The target is the UPF0250 protein MARPU_16705, from Pseudomonadota.

Target sequence: MSDSEETLLEFPCRFPIKAMGRASDDFQTLVVDIVERHAPGVEATAISTRPSNGGKWLAVTVTIEAHSKAQLDAIYAELTAHERVVWAL

Starting binder: GNTLIVKFKHRDLKSDYGASLYVYVKKEGDGFLFKEYQGNAADYGLVPLTKKELQEVLNETVEETPETPFIRKEVKEAVDLVRKFIKANQ

A model of the two together, with the target as the first chain:
Amino acid sequence: MSDSEETLLEFPCRFPIKAMGRASDDFQTLVVDIVERHAPGVEATAISTRPSNGGKWLAVTVTIEAHSKAQLDAIYAELTAHERVVWAL
Amino acid sequence: GNTLIVKFKHRDLKSDYGASLYVYVKKEGDGFLFKEYQGNAADYGLVPLTKKELQEVLNETVEETPETPFIRKEVKEAVDLVRKFIKANQ
């Protein structure tokens, strides 16, 4: 009947997933690996990483084609469960 | 104890994604234990941060918040509450 009551997003849609953590050589890989478990086929052009002004923190953005609220919920749950992810936006 | 929990419940009519935002902060020794949750709240994965580190994270979070007005407002409100908590515990 109506599945639209779970979210205001209309799927499929482009959705930028952001995760922040301490700067390290493997933080981008960690974030991308988590996202790809739920949204395979992330293209290199969909990934950007920005260091903080002091260089101590990284913000990784992975833009996906999201297909459901459940998919997004699973990604964010795994990101925020990880001790190296300080904030997931 | 010295714990702040900030919750912004899911509001389908006013949130594009429709997920709840939870922020947990606990004063721990000279610093803080911190975590942000989206979706289901969890009691694990807490990140130990110094006061300075937590202030840096809050600043960067505001800078990285998506430009959708509703999500940015909720994040900004949570950040403001955590800043007040830091002042009250230092």

Every structure and outcome here is a computed prediction, and none has been tested by experiment.

What do F34I, L49F and L58A do to the starting design, our first reference? Binder strand residues F34 and L49 rest on target V86 and W57 respectively, while helical L58 has no stable contact. The calculation strongly disfavors the set and finds no reliable binding arrangement. Reshaping hydrophobic side chains may spoil the fit or the binder's fold.

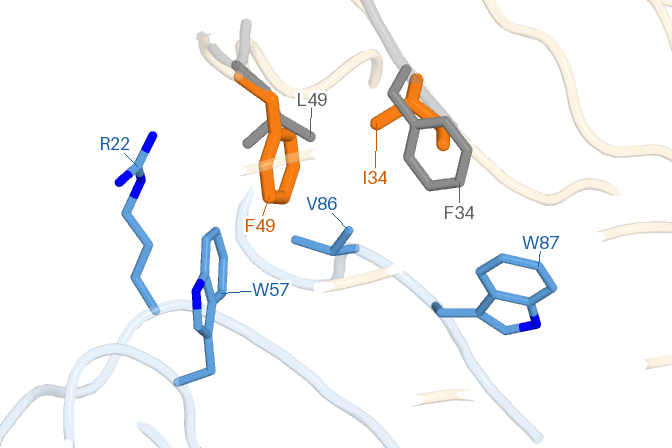
L49F and F34I overlaid on the earlier pose near target W57 and V86, with old side chains gray, new ones orange and target residues blue. In every panel, a dashed line is a polar contact in that particular model; the discussion ignores those that don't recur across predictions.

How about L21M with E64A? Binder L21 grazes target W87, and loop residue E64 forms a salt bridge with target K18. Predicted affinity is essentially unchanged, so the reference stays. Both new residues make only glancing contact, suggesting that the salt bridge is dispensable.

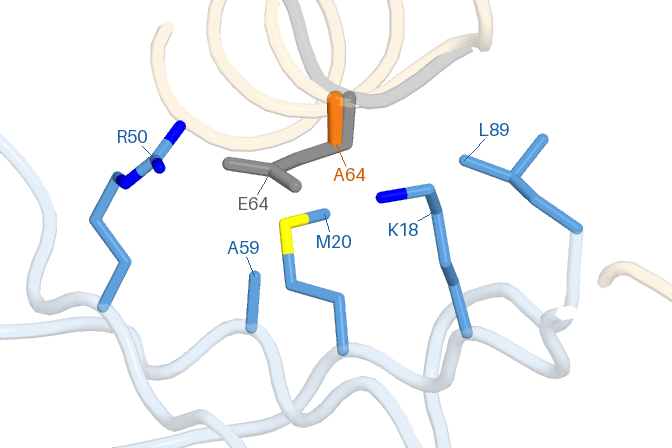
E64A beside target K18 and A59.

What follows from L13Y, D16E and E36N? In a binder loop, L13 brushes target L8 and D16 hydrogen-bonds to target T7 and L8. Strand residue E36 lies on target W87 and bonds to the A88 backbone. The modelled interface holds level, and nothing is adopted. Y13 finds no partner, but E16 pairs backbones with target L9, and N36 with V86 and A88, perhaps making up for the lost bonds.

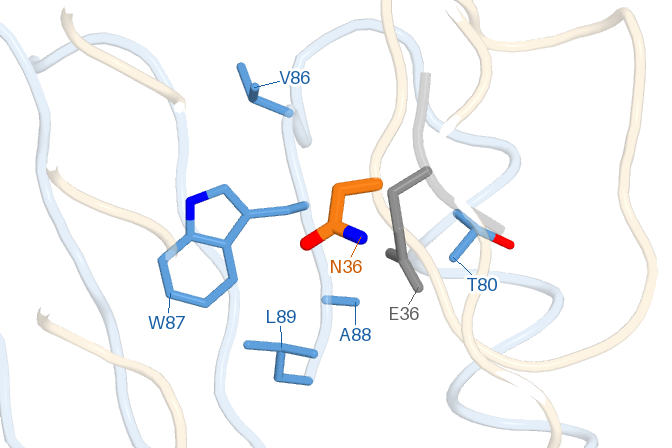
E36N beside target V86, W87 and A88.

What happens with G45A and E60L? Binder loop residue G45 skims target A81 to E83, and helical E60 lies against target M20 and S52. The pair is predicted to bind more tightly and becomes the reference. The binder shifts, A45 meets target E83, and L60 adds target W57, L58 and A59 plus a backbone bond to K18. Leucine probably suits this largely nonpolar patch better than a charge does, though A45 may contribute.

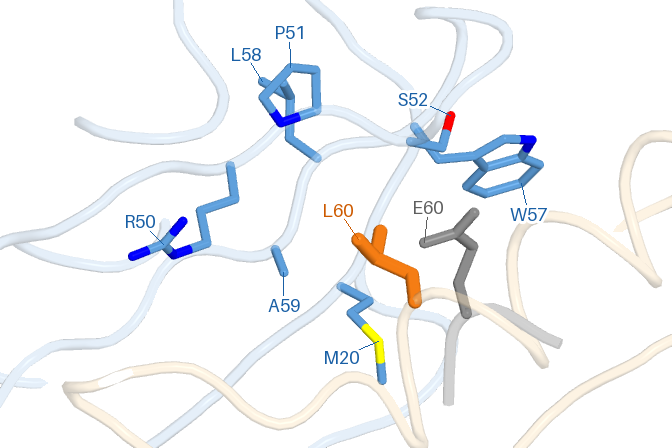
E60L among target M20, S52, W57, L58 and A59.

Where do K14E and T61Q lead? Binder loop residue K14 lies along target E6, T7 and L8, while helical T61 contacts target K18, M20, W87 and L89. Predicted affinity decreases sharply. Q61 keeps those partners, but E14 only grazes the target's N-terminal stretch, whose acidic residues may repel it.

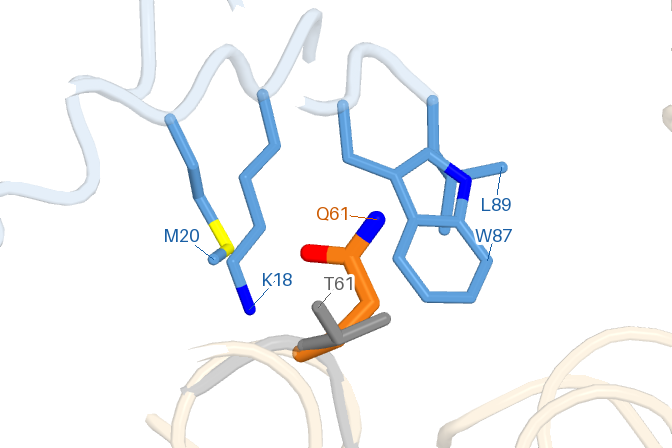
T61Q with target K18, M20, W87 and L89.

And F8L, K14D and Q38E together? Binder strand residue F8 now rests on target W87, K14 follows the N-terminal stretch, and Q38 brushes target A77 and T80. The combination is computed to be unfavorable. L8 no longer reaches the tryptophan, and both new acids touch only lightly. Losing the aromatic contact and placing an acid at 14 are both plausible costs.

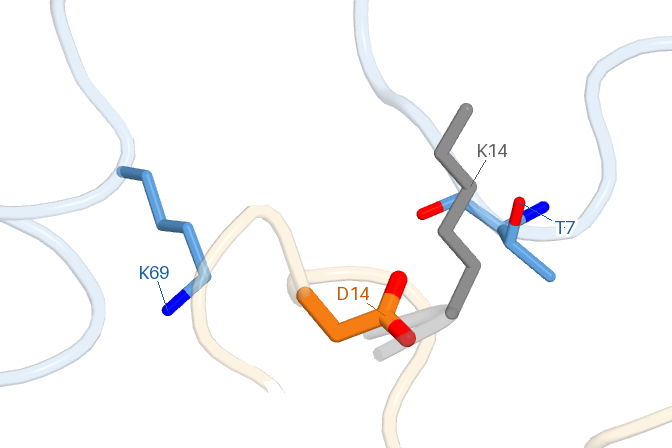
K14D near target T7 and K69, with the old binder overlaid on the new pose.

How does the design respond to S15V, V47I and E53D? Binder S15 skims target E6, and strand residue V47 sits on target V86. Helical E53 forms salt bridges with target R22 and K56 and touches W57. The modelled interface improves, and all three replacements enter the reference. V15 grazes target K69, I47 keeps V86, and D53 retains K56 while giving up R22 and gaining a hydrogen bond to W57. The shorter acid may fit better, but its share is uncertain.

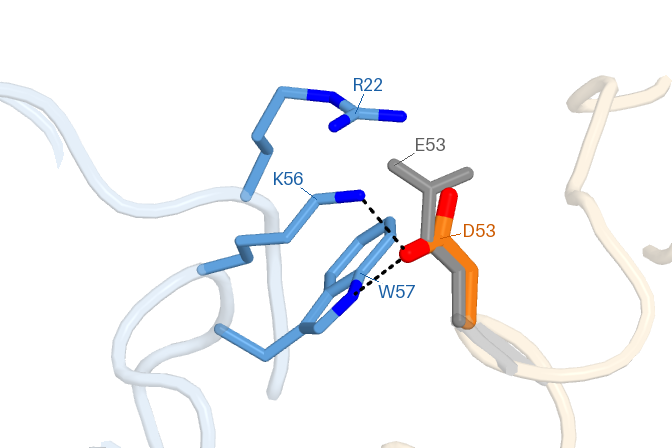
E53D with target R22, K56 and W57.

What about K35E, E36D, L49A and E63V? Binder strand residue K35 bonds to the target backbone at T80, H82 and V85. Binder E36, L49 and E63 contact target W87, W57 and K18 respectively. This variant is predicted to bind far more weakly. E35 and V63 lose their hydrogen bonds, D36 leaves W87 for T80 and V86, and A49 falls short of W57. The charge reversal at 35 is one suspect, since glutamate cannot donate hydrogen bonds to backbone carbonyls as lysine can.

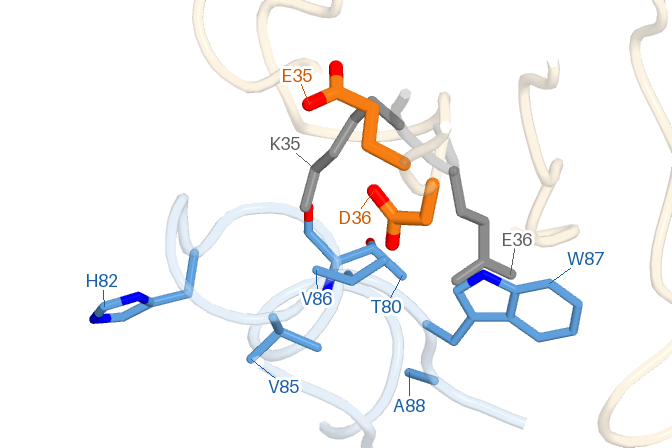
E36D and K35E near target T80, H82, V85 and W87.

What comes of V23F, F34N, E63W and E67R? Binder strand residues V23 and F34 both touch target W87, with F34 also on V86. In a binder loop, E63 bonds to target K18 and E67 to S48. The modelled interface deteriorates greatly. The binder shifts, F23 stays on W87, N34 keeps only V86, W63 meets target R50, and R67 disengages. Unchanged binder F8 and E36 also leave W87, so disturbed packing around that ring is a likely cause.

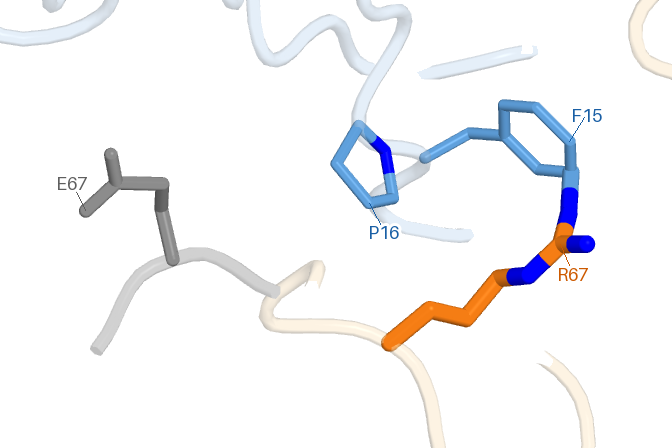
E67R near target F15 and P16, with the old binder overlaid on the new pose.

How do R11L, L58R, E67R and I71F fare? Binder R11 has no regular partner, L58 and I71 graze target W87 and K18 respectively, and E67 sits on target S48 and T61. They are heavily disfavored by the calculation, which yields no trustworthy complex. A charge at 58, close to the hydrophobic center, could be responsible.

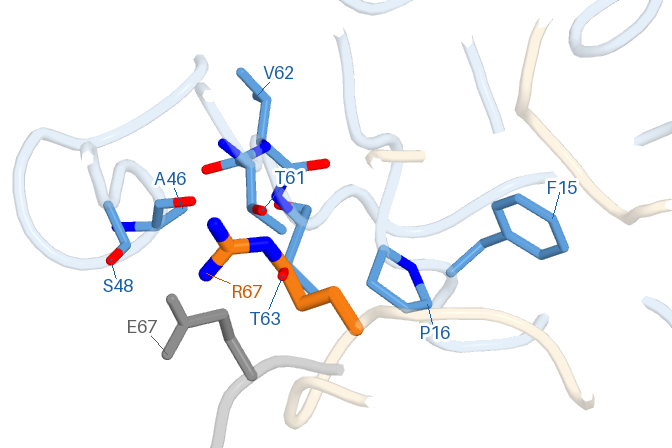
E67R overlaid on the earlier pose near target S48 and T61.

What is the effect of L13V, Y37R, V57T and E67F? Binder L13 is free of the target, Y37 brushes target T80, helical V57 rests on target W57, and E67 bonds to S48. Predicted affinity decreases steeply, with no dependable placement of the binder. Threonine brings polarity to a nonpolar contact and phenylalanine cannot make glutamate's hydrogen bond, so either might contribute.

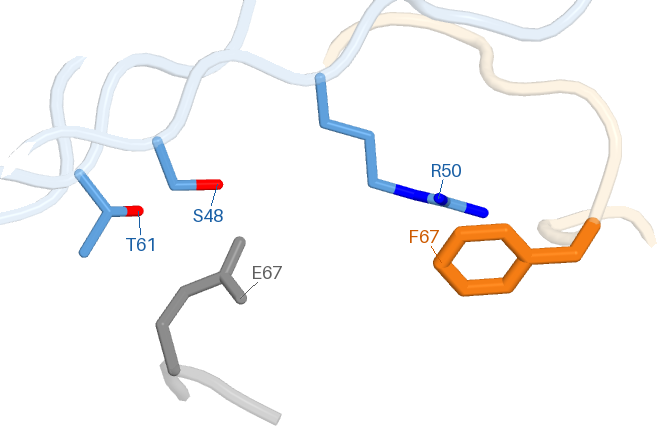
E67F overlaid on the earlier pose near target S48, R50 and T61.

What if the replacements are D12Y and E56T? Binder loop residue D12 touches target L9, while helical E56 bonds to target S52 and lies against W57. The pair is computed to be highly unfavorable, and the binder's position becomes uncertain. Threonine is shorter and less suited to helices, which might matter, but there are no new contacts to check.

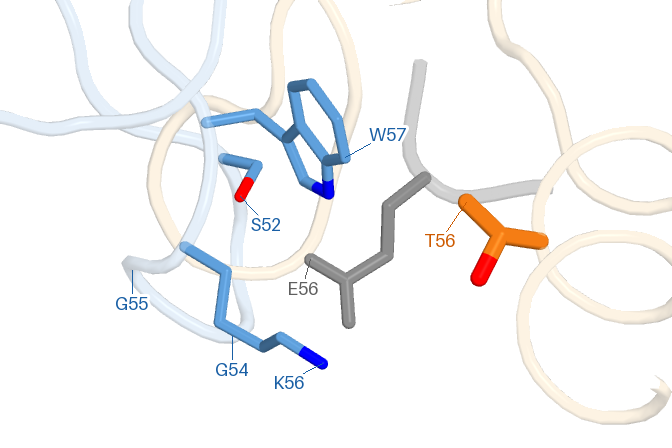
E56T overlaid on the earlier pose near target S52 and W57.

How do D53S and A78L compare with the reference? Binder D53 engages target K56 and W57, and A78, in the second helix, sits against target W87. Binding is predicted to be much weaker, and no credible complex emerges. Serine cannot form the salt bridge, and leucine may crowd the tryptophan.

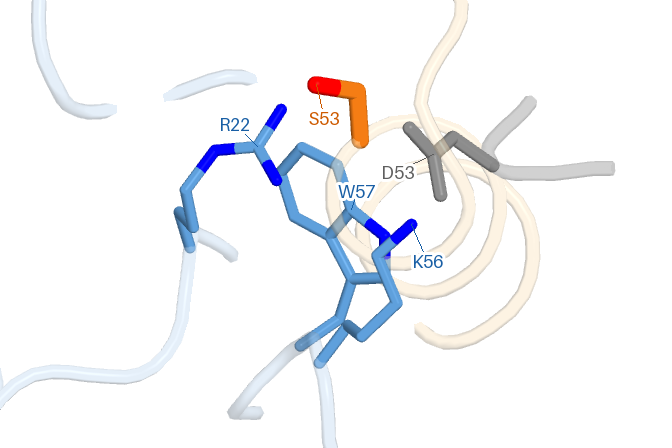
D53S overlaid on the earlier pose near target R22, K56 and W57.

What changes with R11Y, K14E, K35F and T61Y? Binder R11 is unengaged, K14 now just grazes target L8, K35 bonds to the target backbone, and T61 sits among target M20, W87 and L89. The modelled interface deteriorates severely. Y11, E14 and F35 make no lasting contact, while Y61 keeps W87 and L89 but loses M20 and the K18 bond. The binder moves and its F8 and V23 leave W87, possibly displaced by the bulky tyrosine at 61.

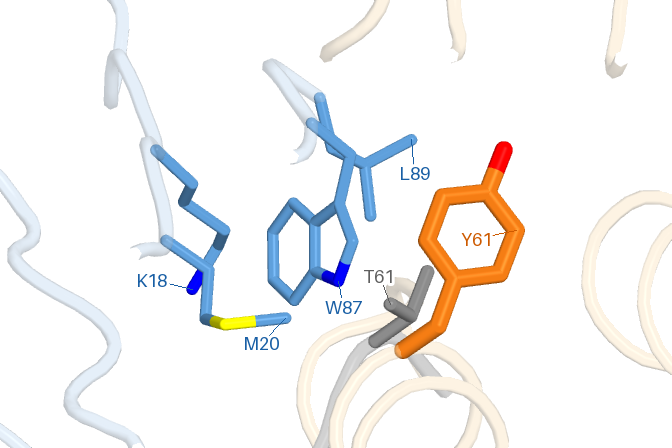
T61Y with target K18, M20, W87 and L89.

What do R11P, E36Q and E67D bring? Binder R11 lacks a partner, E36 contacts target W87 and A88, and E67 reaches target S48 and T61. The calculation disfavors them. P11 grazes target L8 and Q36 adds packing on T80 and A88, but D67 loses touch. Aspartate may be too short there, or proline may distort its loop.

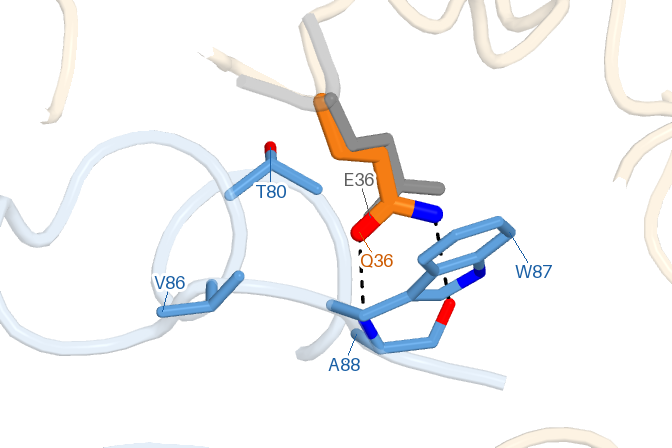
E36Q beside target T80, W87 and A88.

How does the binder take F8K, L13F, Y44Q and E67K? Its F8 lies on target W87, L13 is free, loop residue Y44 covers target T80 and A81, and E67 bonds to S48. Predicted affinity decreases. F13 nestles among target L9, F15, K69, L72 and Y76, but K8 keeps only faint contact, and Q44 and K67 disengage. The new hydrophobic packing apparently cannot offset those losses.

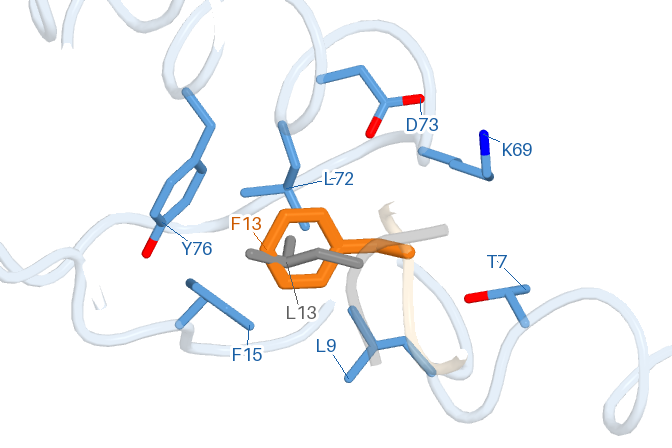
L13F among target L9, F15, K69, L72 and Y76.

What results from F8Y, L13E, Y17Q and E36Q? Binder F8 and E36 both touch target W87, while loop residues L13 and Y17 have no stable partner in the reference. The set is favored by the calculation and is adopted. Y8 keeps its packing and adds a hydrogen bond to W87, E13 bonds to the target T7 backbone, and Q17 stays free. Q36 again spans target T80, W87 and A88. Since E36Q also appears in a disfavored trial, it cannot take the credit alone, and the new hydrogen bonds plausibly help.

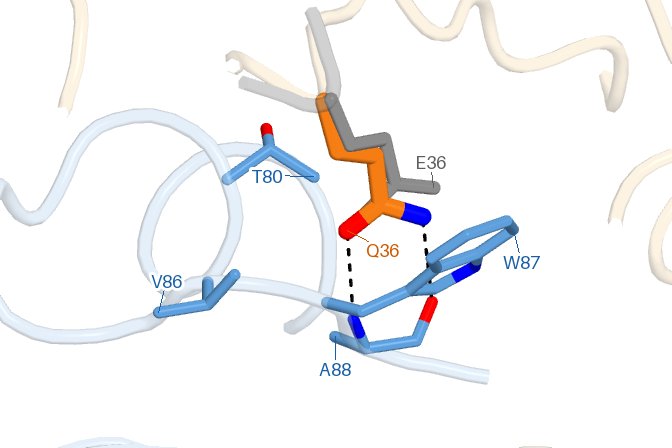
E36Q against target T80, V86, W87 and A88.

This design is the best overall, with a confidently modelled interface and a predicted affinity far above the start. It carries F8Y, L13E, S15V, Y17Q, E36Q, G45A, V47I, E53D and E60L.

Final binder: GNTLIVKYKHRDEKVDQGASLYVYVKKEGDGFLFKQYQGNAADYALIPLTKKDLQEVLNLTVEETPETPFIRKEVKEAVDLVRKFIKANQ

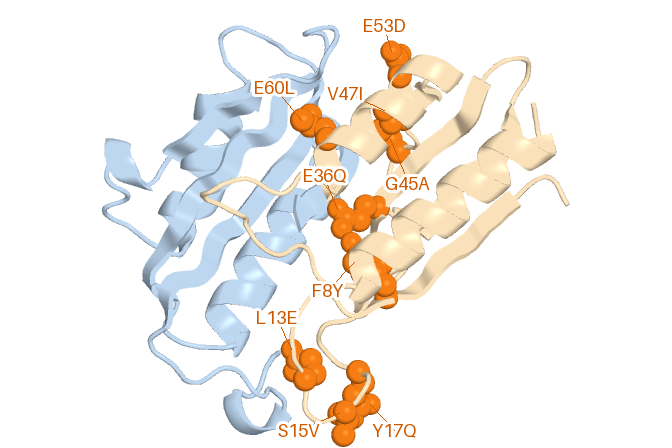
The final complex, with the target pale blue, the binder pale orange and side chains changed from the start as orange spheres.

The predictions favor a binder that closely surrounds target W87 and its neighbor V86, with aromatics at binder 8 and 34, compact residues at 23, 61 and 78, and glutamine at 36. Around target M20 and W57, they favor leucine at binder 49 and 60 and valine at 57. At the rim, they favor aspartate at 53 facing target K56, glutamate at 56 and 67 near target S52 and S48, and lysine at 35 for the target backbone.

Replacements always come in groups, so single-position preferences remain inferences. Still, the predictions argue against acids at binder 14, extra bulk at 23, 61 or 78, and giving up the aromatic ring at 8 or 34.